Interviewer: The target is the AraC-type arabinose-binding/dimerisation domain-containing protein, possibly just one domain of it, with this sequence: MIKAYKLYTDADGNSRVATGYVPDRKNLDTYQLEFKETPSPASYDWHTAPFLQYVLTLTGTLEFTTSTGEVFIIQPGDVLLAADLTGKGHKWRLLDEHPWKRAYVRLRNLEDASFMEDETAP

The binder is a nanobody, numbered sequentially rather than by an antibody scheme, and starts as: QVQLVESGGGLVQAGGSLRLSCAASGFDGSINIMAWYRQAPGKQRELVAAITPSGSAYYADFVKGRFTISRGNAKNTVYLQMNSLSVEDTAVYYCATLIKTRTGLYKRYWGQGTQVTVSS

Modelled complex:
């Protein structure tokens, strides 16, 4: 199991984050790959995901904040499913002197992501 | 119960140096990200520097090599060495930490702040 985060939009229009996994050795149907680099320092104020996509971080440490104030950290090797396509969005800040280098892998349908959400502890 | 205690602020002439310290306590896990923020009168609080548990550091563009963030031996202490200070650096400096919760998300905690005043 490979640890992953999912950004999604709840019924009230807020971006939220779920923790979970992507399965090992499972083929995923995707249609586009884009590599991108953003030099430090950098941040991006409130925005929604422009596409349904995995974000695979190669370098950089990022702080992500959802519209409800939830915070998670993306580090090299972390997997993010960006699925908050509508609503109030999220923001991020690069907390690293290294640039944020990442791959975007676009998906046609959320079901193609095979994201498995963690169960909430009792 | 999480407490962050800053120290090392004060009055200094332009071109001078100060070293800020922050000690964190009252939590049950390792600190993942420690940071310094500052807030000048009439301005929004802004990130100055951050350091990961592995020691990777981030600096805001305005730092321009003048400040160095570091961790202490106990990893619950963070320092900010500030050199070549100018009047634009006058602000309240806040220690902050992001602590990972049981769900895997992070919560930010703030210290009370320490005043840094740079006179010309």
């Amino acid at each position: 199991m490979i640890k992953a985060y999912k950004l999604y939009t709840d019924a009230d229009g807020n971006s939220r984050v779920a923790t979970g996994y992507v399965p090992d050795r499972k083929n995923l149907d995707t249609y586009q790959l884009e590599f991108k680099e953003t030099p430090s320092p950098a941040s991006y104020d409130w925005h929604t995901a422009p596409f349904l996509q995995y974000v695979l971080t190669l370098t950089g440490t990022l702080e992500f904040t959802t519209s409800t104030g939830e915070v998670f950290i993306i580090q090299p090797g972390d997997v993010l499913l960006a699925a908050d396509l509508t609503g109030k969005g999220h923001k991020w800040r690069l907390l690293d002197e290294h640039p944020w280098k990442r791959a975007y892998v676009r998906l046609r349908n959320l079901e193609d992501a095979s994201f498995m959400e963690d169960e909430t502890a009792p | 119960q999480v407490q962050l205690v800053e120290s090392g602020g004060g009055l200094v002439q332009a071109g001078g140096s100060l070293r800020l310290s922050c000690a964190a306590s009252g939590f049950d896990g390792s600190i993942n990200i420690m940071a310094w923020y500052r807030q000048a009168p009439g301005k929004q609080r802004e990130l100055v520097a951050a350091i990961t548990p592995s020691g990777s550091a981030y600096y805001a563009d305005f730092v321009k090599g003048r400040f160095t963030i570091s961790r202490g031996n106990a990893k619950n202490t963070v320092y900010l060495q500030m050199n070549s200070l100018s009047v634009e650096d006058t602000a309240v400096y806040y220690c902050a930490t992001l602590i990972k919760t049981r769900t895997g998300l992070y919560k930010r905690y703030w210290g009370q702040g320490t005043q840094v005043t740079v006179s010309s």

Where does it sit?

Designer: On target strands that include V17, E63, V71 to I73 and R93, and on loops bearing P41, T61 and L95 to E97. All structures and effects on binding here are computed predictions, not measurements.

Interviewer: What does T to L at position 52 of the binder do?

Designer: This CDR2 threonine rests against target T61. With leucine, predicted affinity is much higher, and the design becomes the running best. T61 remains the partner, so a larger, greasier side chain may simply cover it better.

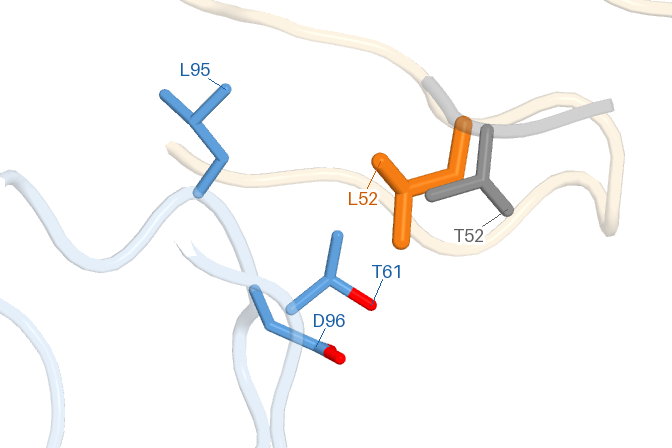
T to L at position 52, with the old side chain gray, the new one orange, and target T61, L95 and D96 blue. Here and below, any dashes link polar atoms that lie close in one sampled model; the text goes by what most predictions agree on, which may be fewer bonds.

Interviewer: And Y to L at position 106?

Designer: In CDR3, Y106 lies across target V71, F72 and I73, its backbone hydrogen-bonded to that of V71. Predicted affinity drops sharply, and no reliable pose emerges. Leucine probably cannot match the ring's broad cover of this hydrophobic strand.

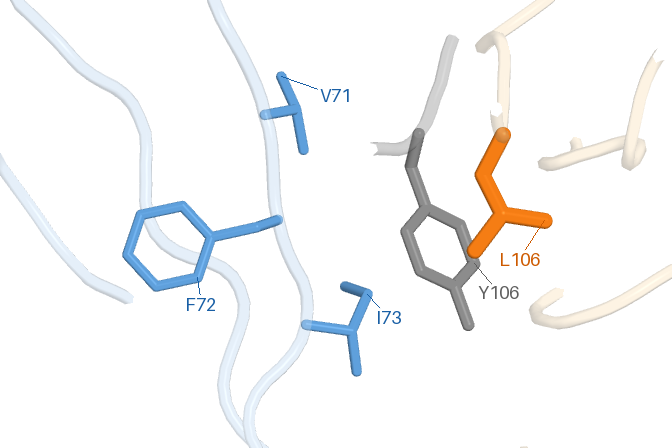
Y to L at position 106, overlaid on the earlier pose beside target V71, F72 and I73.

Interviewer: What about L to H at position 52?

Designer: The leucine touches target T61. Histidine gives much lower predicted affinity and leaves the binder's placement uncertain. A rigid, polar ring may fit poorly here.

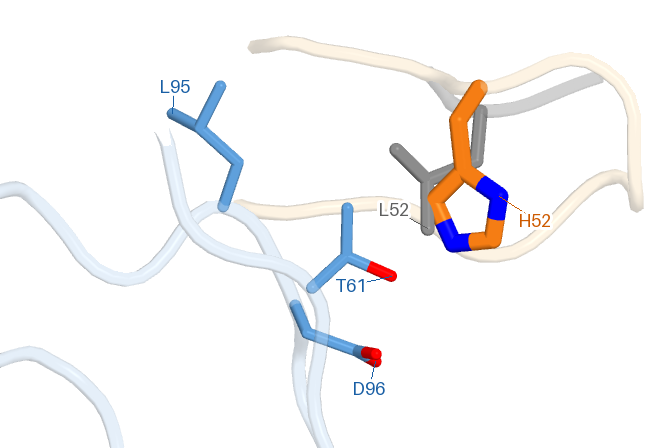
L to H at position 52, near target T61, L95 and D96.

Interviewer: How does R to N at position 108 fare?

Designer: R108 in CDR3 forms a salt bridge with target E63. The replacement lowers predicted affinity greatly, with no dependable pose. Asparagine is short and neutral, so the lost charge pairing is the likely cause.

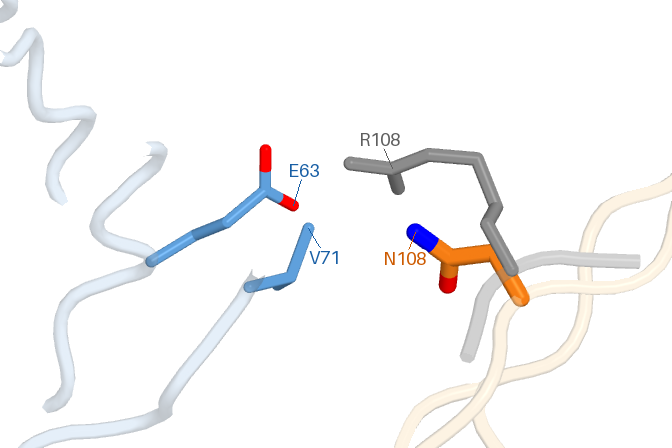
R to N at position 108, overlaid on the earlier pose beside target E63 and V71.

Interviewer: And I to M at position 33?

Designer: This CDR1 isoleucine nestles against target I73 and L95. Predicted affinity is far lower, and the complex is not confidently placed. Methionine is also hydrophobic, which suggests that isoleucine's compact, branched shape matters.

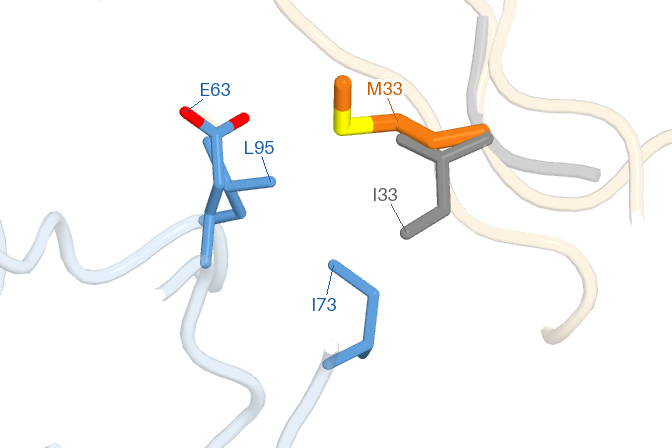
I to M at position 33, overlaid on the earlier pose beside target E63, I73 and L95.

Interviewer: What comes of A to R at position 57?

Designer: In the running best, this CDR2 alanine only grazes target E97. Predicted affinity rises, so arginine is carried forward with L52. Its backbone hydrogen-bonds to the backbone of E97, as alanine's does in the starting design. That bond needs no arginine side chain, but positive charge may suit this acidic loop.

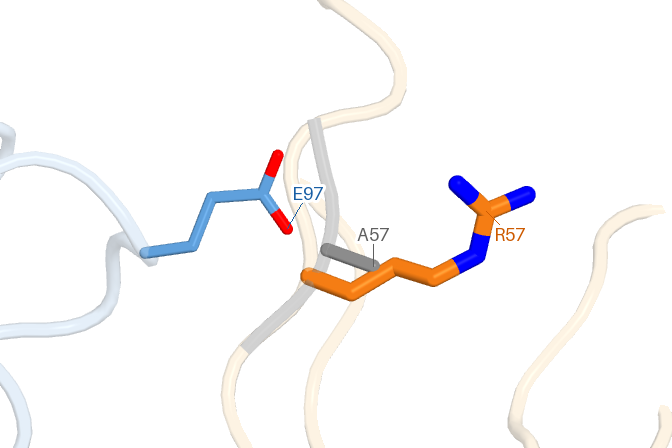
A to R at position 57, near target E97.

Interviewer: And L to W at position 98?

Designer: Binder L98, in CDR3, leans on target E63. Tryptophan brings a steep fall in predicted affinity and no trustworthy pose. Its bulk may crowd the area where E63 meets binder R108.

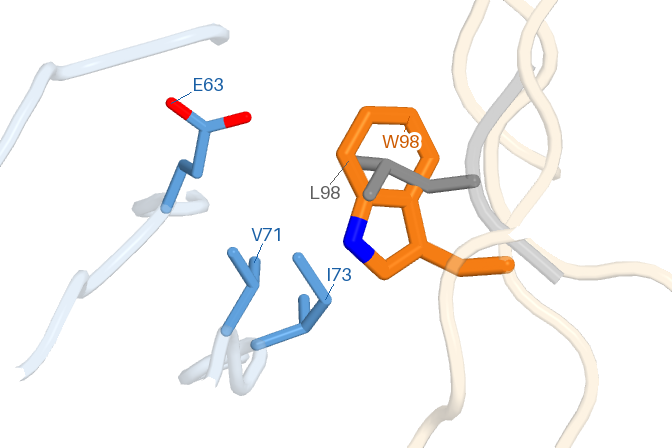
L to W at position 98, near target E63, V71 and I73.

Interviewer: What about S to Y at position 56?

Designer: This CDR2 serine hydrogen-bonds to target D96 and the backbone of E97. Predicted affinity is much lower, and the binding arrangement is unresolved. Tyrosine keeps a hydroxyl but probably holds it too far out to stand in for serine's.

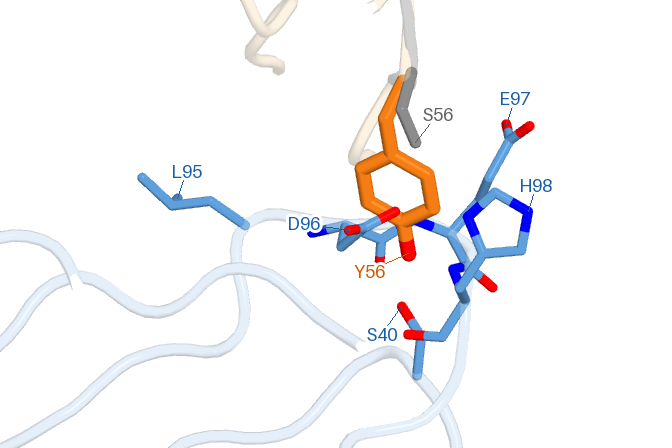
S to Y at position 56, overlaid on the earlier pose beside target L95, D96 and E97.

Interviewer: How about Y to V at position 58?

Designer: Y58 in CDR2 contacts target P41, R93 and L95, with a hydrogen bond to R93. Valine gives higher predicted affinity and joins the running best. It keeps P41 and L95 but gives up R93, while binder R57 gains a backbone hydrogen bond to target E97. The smaller residue may let the loops settle together.

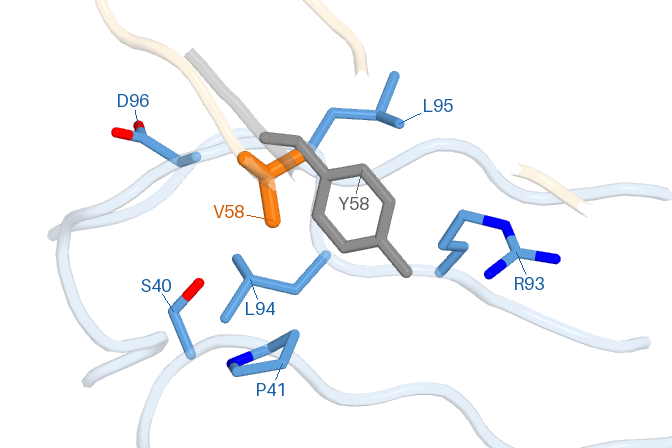
Y to V at position 58, near target P41, R93 and L95.

Interviewer: And L to F at position 52?

Designer: The leucine now reaches target L95 and D96 as well as T61. With phenylalanine, predicted affinity falls a long way, and no pose is convincing. Taken with histidine, this suggests room for more than threonine, but not for a flat ring.

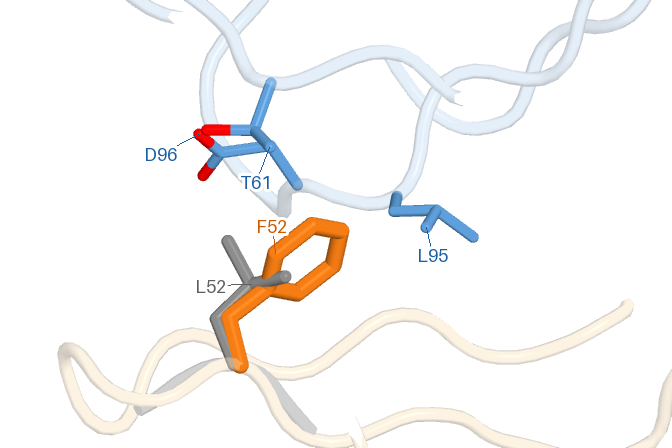
L to F at position 52, overlaid on the earlier pose beside target T61, L95 and D96.

Interviewer: What does S to H at position 56 do?

Designer: Serine still bonds to target D96 and the E97 backbone. The design has far lower predicted affinity and no settled pose. As with tyrosine, a ring may be too bulky for this close polar contact.

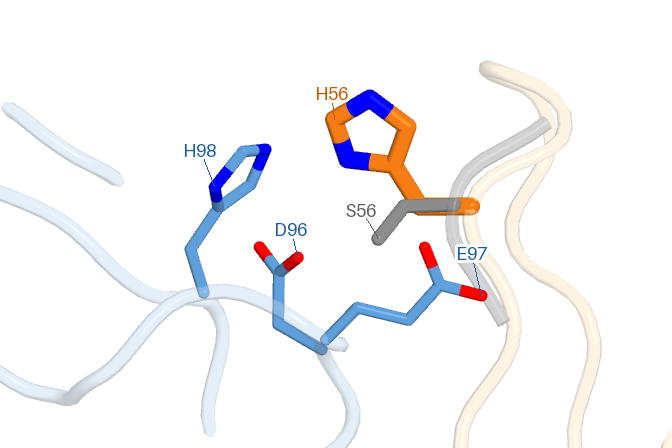
S to H at position 56, near target D96, E97 and H98.

Interviewer: And L to V at position 105?

Designer: L105 in CDR3 sits against target V17. Predicted affinity drops heavily, leaving the pose in doubt. Valine is shorter and may fail to reach V17.

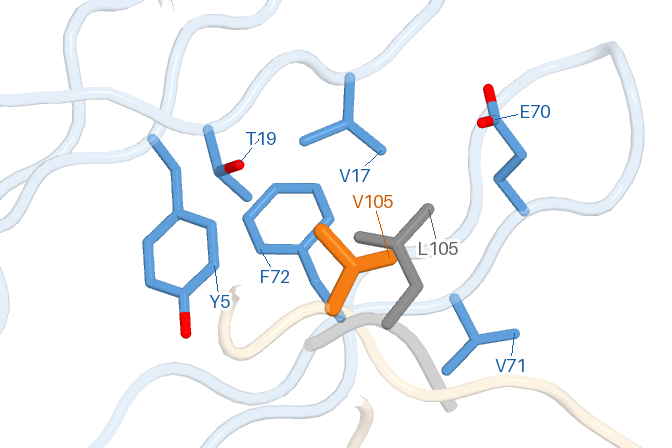
L to V at position 105, near target V17, T19 and F72.

Interviewer: What about S to N at position 56?

Designer: The serine's partners are again target D96 and the E97 backbone. Predicted affinity is essentially unchanged, and the running best keeps serine. Asparagine retains a hydrogen bond to D96 and rests against E97, so a modest polar side chain seems sufficient.

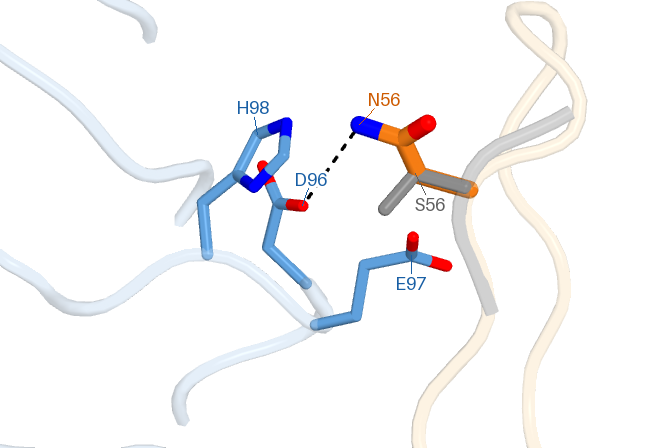
S to N at position 56, near target D96, E97 and H98.

Interviewer: How does L to I at position 105 fare?

Designer: Leucine contacts target V17. Predicted affinity is lower with isoleucine, so leucine stays. Isoleucine touches both V17 and T19, and binder L98 picks up target V71, so the contacts do not explain the loss. Branching next to the backbone, shared with valine, may be unfavorable here.

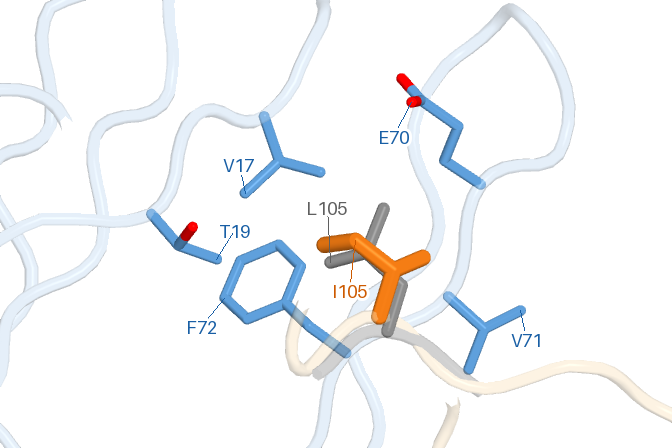
L to I at position 105, near target V17, T19 and V71.

Interviewer: And G to L at position 104?

Designer: This CDR3 glycine just brushes target Y5. The replacement makes predicted affinity much lower. Leucine only skims target K3 and Y5, which hardly accounts for that. Perhaps the loop needs glycine's backbone freedom.

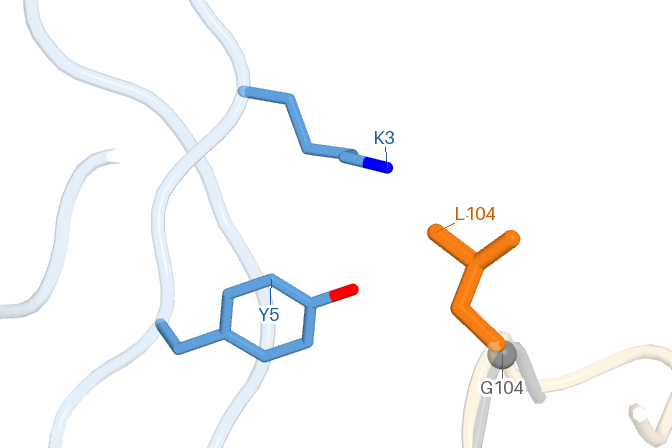
G to L at position 104, near target K3 and Y5.

Interviewer: What about S to Y at position 56, now with V58 present?

Designer: Serine holds its bonds to target D96 and the E97 backbone. Predicted affinity is again far lower with tyrosine. Here it lies against target L95, D96 and E97, bonding to the backbones of the latter two, while binder L98 gains target V71 and binder L105 gains target T19. However, binder I33 loses target I73 and L95, and binder L52 loses target T61. Fitting the ring in seems to displace more valuable packing.

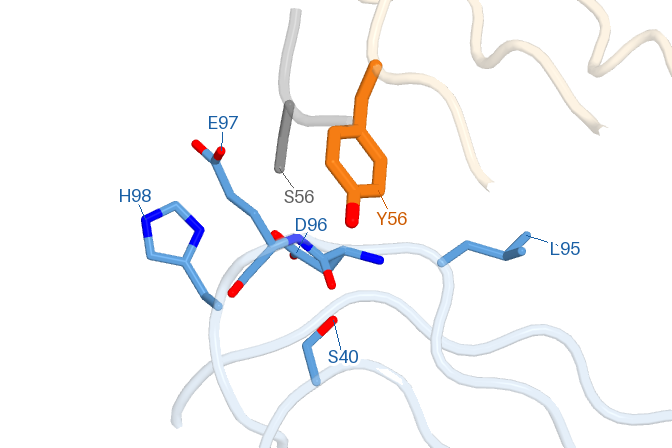
S to Y at position 56, near target S40, L95, D96 and E97.

Interviewer: Which design ranks best overall?

Designer: The one combining T to L at position 52, A to R at position 57 and Y to V at position 58. Its interface is confidently modelled, and its predicted affinity is much higher than the start's. Its sequence is: QVQLVESGGGLVQAGGSLRLSCAASGFDGSINIMAWYRQAPGKQRELVAAILPSGSRVYADFVKGRFTISRGNAKNTVYLQMNSLSVEDTAVYYCATLIKTRTGLYKRYWGQGTQVTVSS

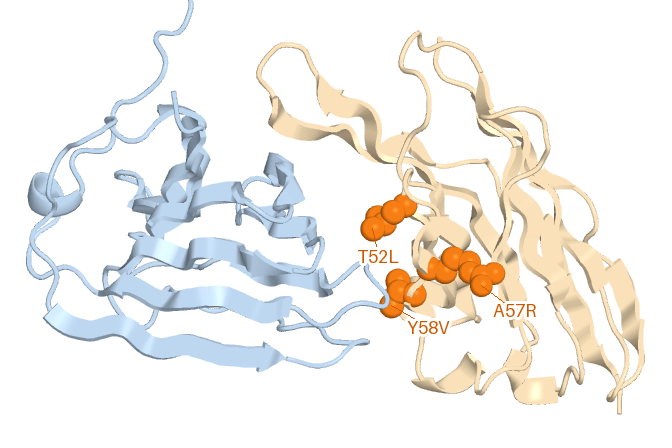
The whole final complex, with the target pale blue, the binder pale orange and side chains that differ from the start as orange spheres.

Interviewer: So what does this target want from a binder?

Designer: Against the target's loops, the predictions favor a closely fitted CDR2: leucine at 52, a small hydrogen-bonding serine or asparagine at 56, arginine at 57 beside acidic E97, and compact valine at 58.

Elsewhere they favor keeping the binder's aromatic Y106 across target V71 to I73, its positive R108 and aliphatic L98 at target E63, its I33 against target I73 and L95, and its L105 on target V17, with glycine at 104. Framework L47 also touches target R93, though no replacement tests it.

They disfavor rings at binder positions 52 and 56, added bulk at 98 or 104, and loss of the ring at 106 or the charge at 108. Even conservative replacements at 33 and 105 lower predicted affinity, so matching shape appears to matter more than adding contacts.